# Fitting an antibody to the helices of a MazG protein

A phenylalanine offers its aromatic ring from a helix of the target, one turn away from an aspartate. Around it lies a mostly helical site that mixes hydrophobic and acidic side chains. The target is the NTP pyrophosphohydrolase MazG putative catalytic core domain-containing protein from Cyanophyceae, and the binder is an antibody Fv.

Target sequence: MIPASVKPSSWLEKGIQIEKVNSLNLFKLTDELQDRMQELVDKKLSDSLTPKEASELEAIGDLIFIVTYINGQIVSAAQQSQDTETWEQKLDKN

Starting design: VH: QVQLVQSGAEVKKPGASVKVSCKASGYTFTWYIMHWVRQAPGQGLEWMGYISTSAGDTKYAQNFQDRVTMTRDTSISTAYMELSRLRSDDTAVYYCARTPAYDDGLMPIDYWGQGTTVTVSS VL: DIVMSQSPSSLSASVGDRVTITCKSSQSLYYEKYGINLLAWYQQKPGKSPKLLIYWANMLESGVPDRFSGSGSGTDFTLTISSLQPEDFATYYCQQYLSSYTFGQGTKLEIK

Co-folded model of the target and the binder:
């Protein structure tokens, strides 16, 4: 269910890492990408974003959507076999 | 570990102001927008507004536009909500809550503070 | 502002029951760019802060049991608990985050 207009960011190789969450390997944004996102958002808010930077921010948004979608599919696929005891412990912590 | 720790309970008289703080830890404060949501006794959740923690820009719900001020101090990773001209129906639990600081608005609130009880009575 | 209406306001059910809660918005929550609906569901137990269950109307937050599911599109949305457990007795809220942020009035789920 990825719209045809969504294109990979140049950040695909360096902006994404894998982290274990609830015994699942999920994709997470690297600190480097998050710092760049913050810089671009700050420029947008101060109305100083160049056209190239605006395209970069949009491409990062598309990457985040794709990563979030994929993580959601991973979680959905894994839920049916998840350990009930471990699950309840995680819920109590948050 | 993400934490949002709010200031303690307040008792105020009608006409006064209250300022609630929310200290963030376990994550980069400026990467998230801070929301404020209140809940009157036995009632539902009411969104009050948000502040961009990096830029300080705010958006307030219409019902609070003329009485609420949201600020933050990035040096101590703390957000503030001040509500002025208090009246008895402002008695509620006030929550801070975060969303990613991303202008597409793809994700909802993923973490809430513990809440601050504000009681307004004569 | 987008108004959110939940139904029912409360219900009683037994452990093991299938329950459904509906949420209607005054405007479509469909975000055309990505083909998703900007609708979330939260669970709140007495004296506790709300917890996120579902985002994009139908995606489970990590750590949420798969007995919870969300469905719907546009203006009409449903939260379903397929087999009610003792820990599921709580109040449930829908929330739109397409334009500003507004919550439904809540649905209190009580043990029968």
């Amino acid at each position: 269910m990825i719209p045809a207009s969504v294109k990979p960011s140049s950040w695909l190789e360096k902006g994404i890492q894998i982290e274990k969450v609830n015994s699942l390997n999920l994709f997470k944004l690297t600190d480097e990408l998050q710092d760049r996102m913050q810089e671009l958002v700050d420029k947008k808010l101060s109305d100083s974003l160049t056209p190239k930077e605006a395209s970069e921010l949009e491409a990062i948004g598309d990457l985040i959507f794709i990563v979030t979608y994929i993580n959601g599919q991973i979680v959905s696929a894994a839920q049916q076999s998840q350990d009930t005891e471990t699950w309840e412990q995680k819920l109590d912590k948050n | 570990q993400v934490q949002l720790v709010q200031s303690g309970a307040e008792v105020k008289k009608p006409g006064a102001s209250v300022k609630v703080s929310c200290k963030a830890s376990g994550y980069t404060f400026t990467w998230y927008i801070m929301h404020w949501v209140r809940q009157a006794p036995g009632q539902g959740l009411e969104w009050m507004g948000y502040i961009s923690t990096s830029a300080g820009d705010t958006k307030y719900a219409q019902n609070f536009q003329d009485r609420v001020t949201m600020t933050r101090d990035t040096s101590i990773s703390t957000a503030y909500m001040e509500l002025s001209r208090l009246r008895s129906d402002d008695t509620a639990v006030y929550y801070c809550a975060r969303t990613p600081a991303y202008d597409d608005g793809l994700m909802p609130i993923d973490y809430w503070g513990q809440g601050t009880t504000v009681t307004v009575s004569s | 502002d987008i108004v959110m209406s939940q139904s029912p306001s409360s219900l009683s059910a037994s452990v093991g029951d299938r329950v459904t809660i509906t949420c209607k918005s005054s405007q479509s929550l469909y975000y055309e760019k990505y083909g998703i609906n900007l609708l979330a569901w939260y669970q709140q137990k007495p004296g506790k802060s709300p917890k996120l269950l579902i985002y994009w109307a139908n995606m489970l937050e990590s750590g949420v049991p798969d007995r919870f599911s969300g469905s719907g599109s546009g203006t009409d949305f449903t939260l379903t608990i397929s087999s009610l457990q003792p820990e599921d007795f709580a109040t449930y809220y829908c929330q739109q985050y397409l334009s500003s942020y507004t919550f439904g009035q809540g649905t209190k789920l009580e043990i029968k």

All structures and binding effects here are computed estimates that only experiments could confirm. Residues are numbered sequentially along each chain, not by an antibody scheme. Binder residues are marked heavy-chain or light-chain, and each trial is compared with the current lead, the best design up to that point.

## Trial 1

What happens when light-chain Tyr34, in CDR-L1, changes to Pro?

Result: Predicted affinity decreases sharply, and the edit is dropped. The tyrosine hydrogen-bonds to the backbone and side chain of target Asp62 and lies against target Phe65. The variant cannot be placed reliably, so its contacts are unknown. Proline lacks both hydroxyl and aromatic ring, and may also distort the loop.

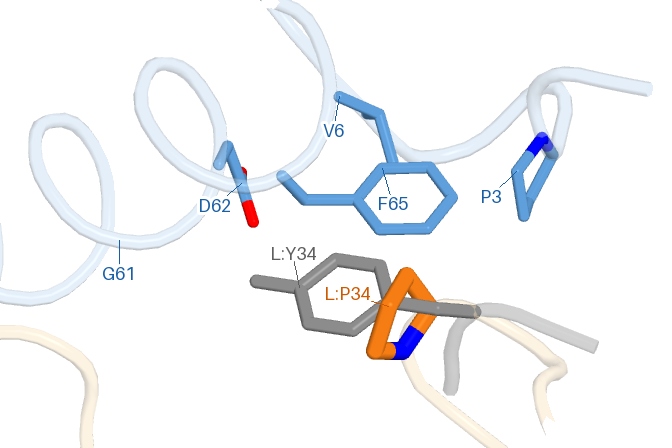
Light-chain Tyr34 to Pro, overlaid on the earlier pose, with the old side chain gray, the new one orange and target residues including Asp62 and Phe65 blue. Each close-up shows one of several predicted models, with close polar atoms joined by dashes; the text counts only contacts that most of the models share.

## Trial 2

How does heavy-chain Ser54 to Phe, in CDR-H2, affect the interface?

Result: The modelled interface deteriorates, so serine stays. Its hydroxyl hydrogen-bonds to target Gln38 and Asp42, whereas phenylalanine only rests against Asp42. A nonpolar ring is probably a poor replacement for a hydrogen-bond donor beside a carboxylate.

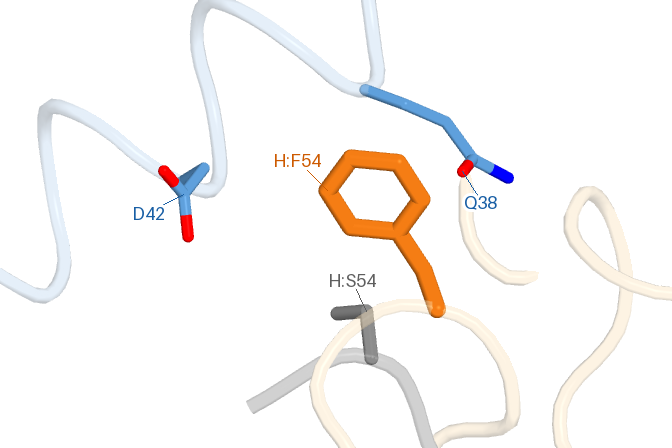
Heavy-chain Ser54 to Phe beside target Gln38 and Asp42.

## Trial 3

What follows from heavy-chain Met107 to Leu, in CDR-H3?

Result: The edit is predicted to improve binding and enters the current lead. Methionine packs against target Thr68, while leucine only grazes target Ile64 and Thr68, so the contacts do not explain the gain. The less flexible leucine may cost less to hold in place.

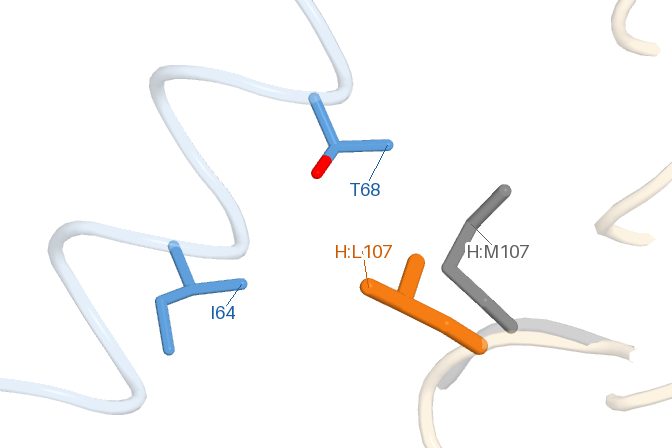
Heavy-chain Met107 to Leu near target Ile64 and Thr68.

## Trial 4

In CDR-L2, what does light-chain Met59 to Glu do?

Result: It is expected to reduce affinity greatly and is not kept. Methionine lies against target Tyr69 and Gly72, and with glutamate no dependable binding arrangement emerges. This uncharged patch probably offers a carboxylate little in exchange for the water it must shed.

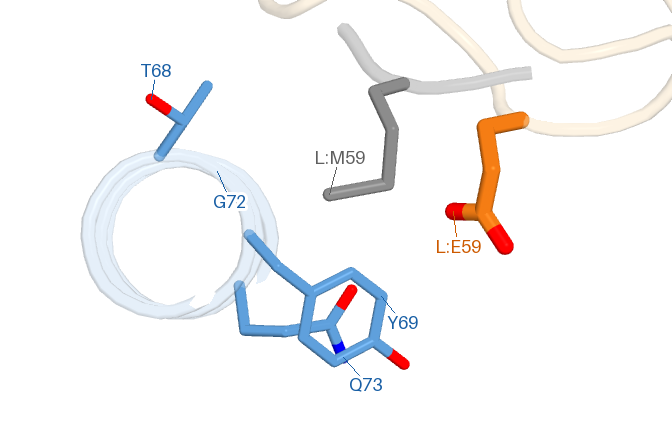
Light-chain Met59 to Glu with target Thr68, Tyr69, Gly72 and Gln73.

## Trial 5

How does the design fare with light-chain Ile36 to Phe, in CDR-L1?

Result: The modelled interface deteriorates badly, and isoleucine remains. It sits against target Phe65, but the variant's position on the target is uncertain. Although aromatic rings can stack, the space here may be too tight for another ring.

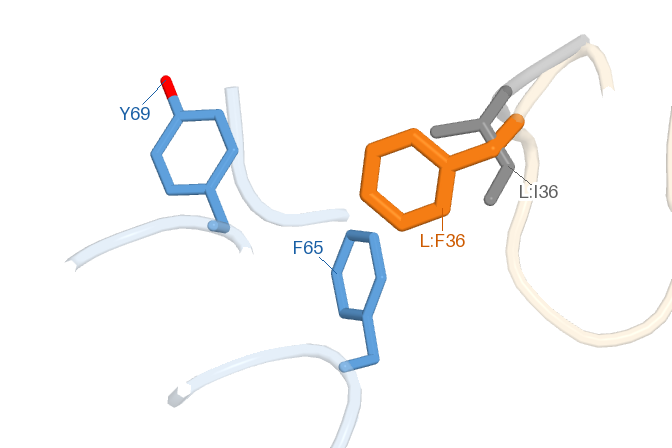
Light-chain Ile36 to Phe, overlaid on the earlier pose, near target Phe65 and Tyr69.

## Trial 6

What is the effect of heavy-chain Ser54 to Gln?

Result: Predicted affinity decreases steeply, leaving the current lead unchanged. In that lead, serine touches target Gln38 and hydrogen-bonds to target Asp42. The glutamine variant yields no trustworthy complex. Polarity alone seems insufficient, perhaps because the longer side chain overshoots its partners.

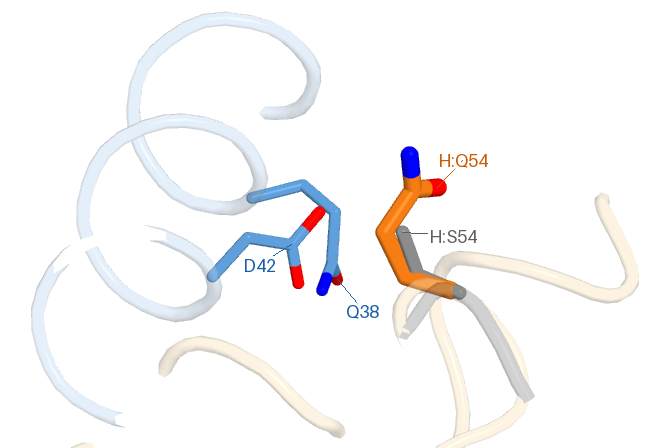
Heavy-chain Ser54 to Gln, overlaid on the earlier pose, beside target Gln38 and Asp42.

## Trial 7

What comes of light-chain Tyr55 to Asn, in the framework?

Result: Predicted affinity is about the same, and tyrosine is retained. Its ring leans on target Thr68, which asparagine scarcely reaches. That contact apparently contributes little.

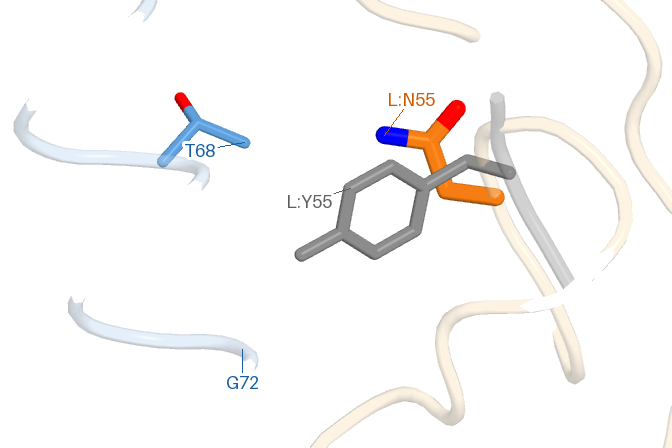
Light-chain Tyr55 to Asn near target Thr68 and Gly72.

## Trial 8

How does heavy-chain Ser54 to Glu compare with the current lead?

Result: The edit is predicted to impair binding severely and is discarded. Serine contacts target Gln38 and Asp42, while the variant has no reliable placement. Repulsion from Asp42 may contribute, but neutral glutamine also fares very poorly, so loss of the compact hydroxyl side chain is the likelier shared cause.

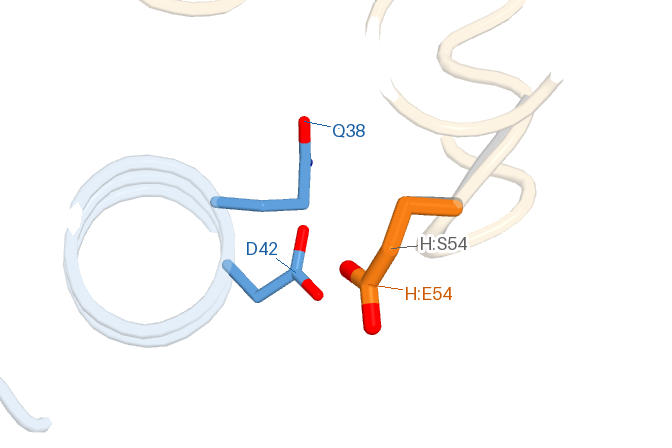
Heavy-chain Ser54 to Glu, overlaid on the earlier pose, beside target Gln38 and Asp42.

## Trial 9

What does light-chain Tyr34 to Asn do to the interface?

Result: The modelled interface deteriorates greatly, so tyrosine stays. The new complex is too uncertain to assign contacts. Asparagine can form hydrogen bonds, but is probably too short to reach target Asp62 while also covering target Phe65, as tyrosine does.

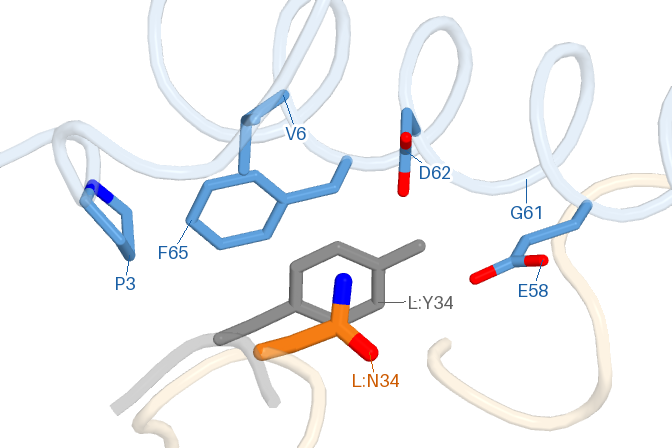
Light-chain Tyr34 to Asn, overlaid on the earlier pose, with target Glu58, Gly61, Asp62 and Phe65.

## Trial 10

In CDR-H3, what follows from heavy-chain Ala101 to Glu?

Result: A large decrease in predicted affinity rules the edit out. Alanine lightly brushes target Gln38 and Val41, and the variant finds no convincing fit. Glutamate would plausibly put a charge against the nonpolar Val41 and near the acidic target Asp42.

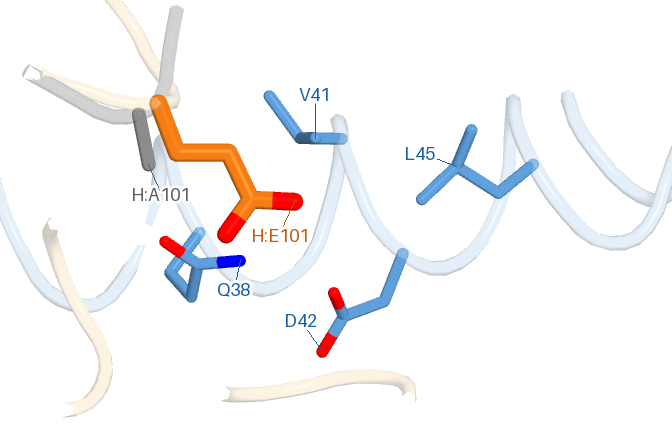
Heavy-chain Ala101 to Glu, overlaid on the earlier pose, with target Gln38, Val41, Asp42 and Leu45.

## Trial 11

How does the design respond to light-chain Tyr34 to Trp?

Result: This edit is expected to reduce affinity sharply and is set aside. Tyrosine's contacts with target Asp62 and Phe65 give way to an unresolved binding mode. Tryptophan is aromatic but bulkier and has no hydroxyl. Together with proline and asparagine, it suggests that this position needs tyrosine's particular shape and donor placement.

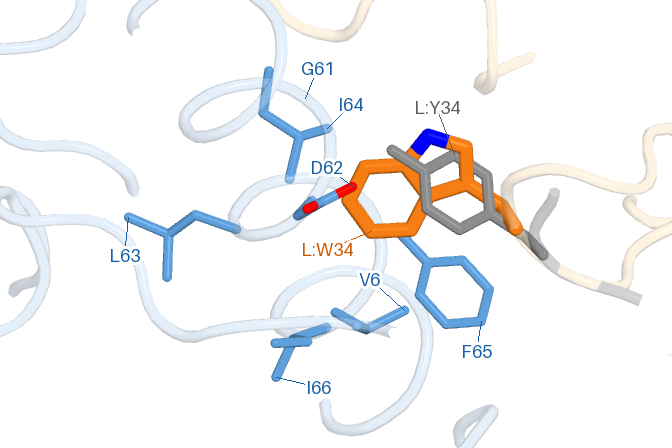
Light-chain Tyr34 to Trp, overlaid on the earlier pose, near target Gly61, Asp62 and Phe65.

## Trial 12

What is the effect of heavy-chain Ala101 to Ile?

Result: Predicted affinity increases greatly, and the variant becomes the current lead. Where alanine hardly meets target Gln38 and Val41, isoleucine packs against Val41. Heavy-chain Thr30 also gains a hydrogen bond to target Gln38. Given the outcome with glutamate, the likely explanation is an underfilled space that suits nonpolar bulk.

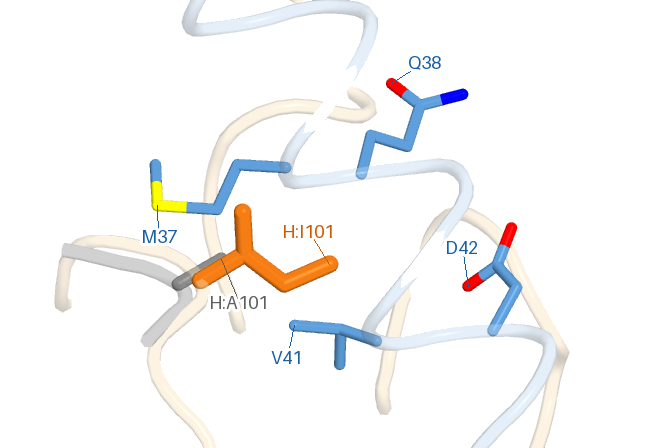
Heavy-chain Ala101 to Ile among target Met37, Gln38, Val41 and Asp42.

## Trial 13

Next along CDR-H3, what does heavy-chain Tyr102 to Met do?

Result: Predicted binding is essentially unchanged, and the current lead keeps tyrosine. The ring contacts target Met37 and Ile64, while methionine keeps only the Ile64 contact. A flexible hydrophobic side chain seems to serve about as well here.

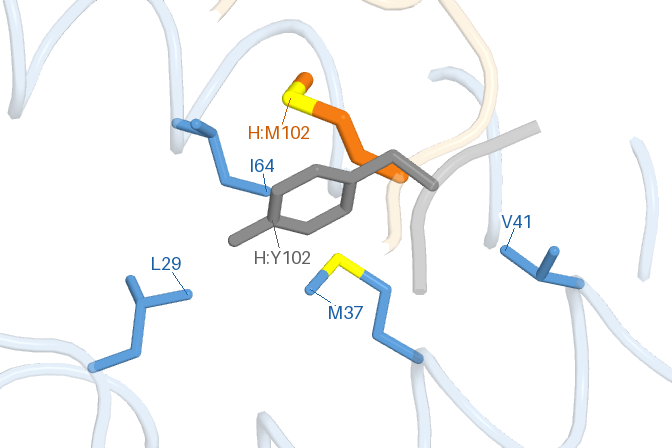
Heavy-chain Tyr102 to Met with target Leu29, Met37, Val41 and Ile64.

## Trial 14

What comes of heavy-chain Ser52 to Tyr, in CDR-H2?

Result: The modelled interface improves, and the edit is carried forward. Serine only skims target Asp42 and Leu45, whereas tyrosine settles against target Val41 and Leu45. Its ring probably covers hydrophobic helix surface that serine leaves open.

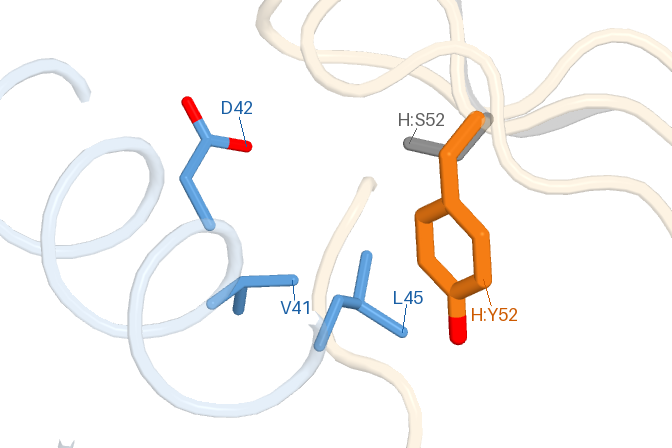
Heavy-chain Ser52 to Tyr beside target Val41, Asp42 and Leu45.

## Trial 15

How does heavy-chain Thr30 to Gln, in CDR-H1, affect the design?

Result: Expected affinity holds roughly steady, and threonine stays. Its hydrogen bond to target Gln38 is replaced by a faint touch from glutamine. The bond thus appears dispensable, which points to packing as the main source of the gain in trial 12.

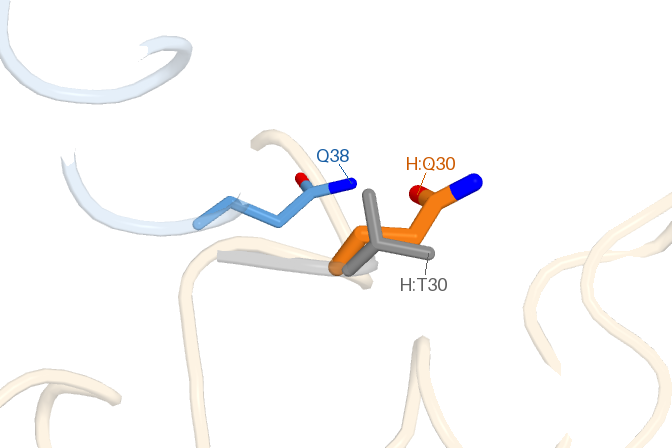
Heavy-chain Thr30 to Gln beside target Gln38.

## What the target wants from a binder

The best design carries heavy-chain Met107 to Leu, Ala101 to Ile and Ser52 to Tyr. It is predicted to bind far better than the start, and its interface is modelled with confidence.

Final design: VH: QVQLVQSGAEVKKPGASVKVSCKASGYTFTWYIMHWVRQAPGQGLEWMGYIYTSAGDTKYAQNFQDRVTMTRDTSISTAYMELSRLRSDDTAVYYCARTPIYDDGLLPIDYWGQGTTVTVSS VL: DIVMSQSPSSLSASVGDRVTITCKSSQSLYYEKYGINLLAWYQQKPGKSPKLLIYWANMLESGVPDRFSGSGSGTDFTLTISSLQPEDFATYYCQQYLSSYTFGQGTKLEIK

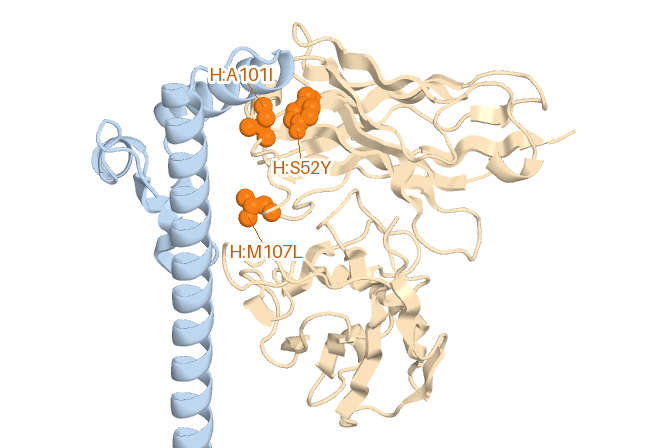
The whole final complex, with the target pale blue, the binder pale orange and side chains that differ from the start as orange spheres.

Along target Met37, Val41 and Leu45, the predictions favor hydrophobic coverage, supplied by the branched heavy-chain Ile101 and the aromatic heavy-chain Tyr52. Beside target Gln38 and Asp42, they favor the small hydroxyl side chain of heavy-chain Ser54. Around target Asp62 and Phe65, they favor the ring and hydroxyl of light-chain Tyr34, with the aliphatic light-chain Ile36 alongside. Nonpolar side chains also suit the rest of that helix, with heavy-chain Leu107 at target Ile64 and Thr68, and light-chain Met59 at target Tyr69 and Gly72.

Heavy-chain Thr30, heavy-chain Tyr102 and light-chain Tyr55 each tolerate the replacement tried. The final model also shows packing by heavy-chain Trp31 and light-chain Trp56, and salt bridges from heavy-chain Asp103 to target Lys44 and from light-chain Lys33 to target Glu58 and Asp62, though no trial tests these.

The predictions argue against glutamate in place of light-chain Met59 or heavy-chain Ile101, larger side chains at heavy-chain Ser54, a ring at light-chain Ile36, and replacing light-chain Tyr34. They favor added bulk where a small residue falls short of a nonpolar surface and the new side chain matches that surface's chemistry.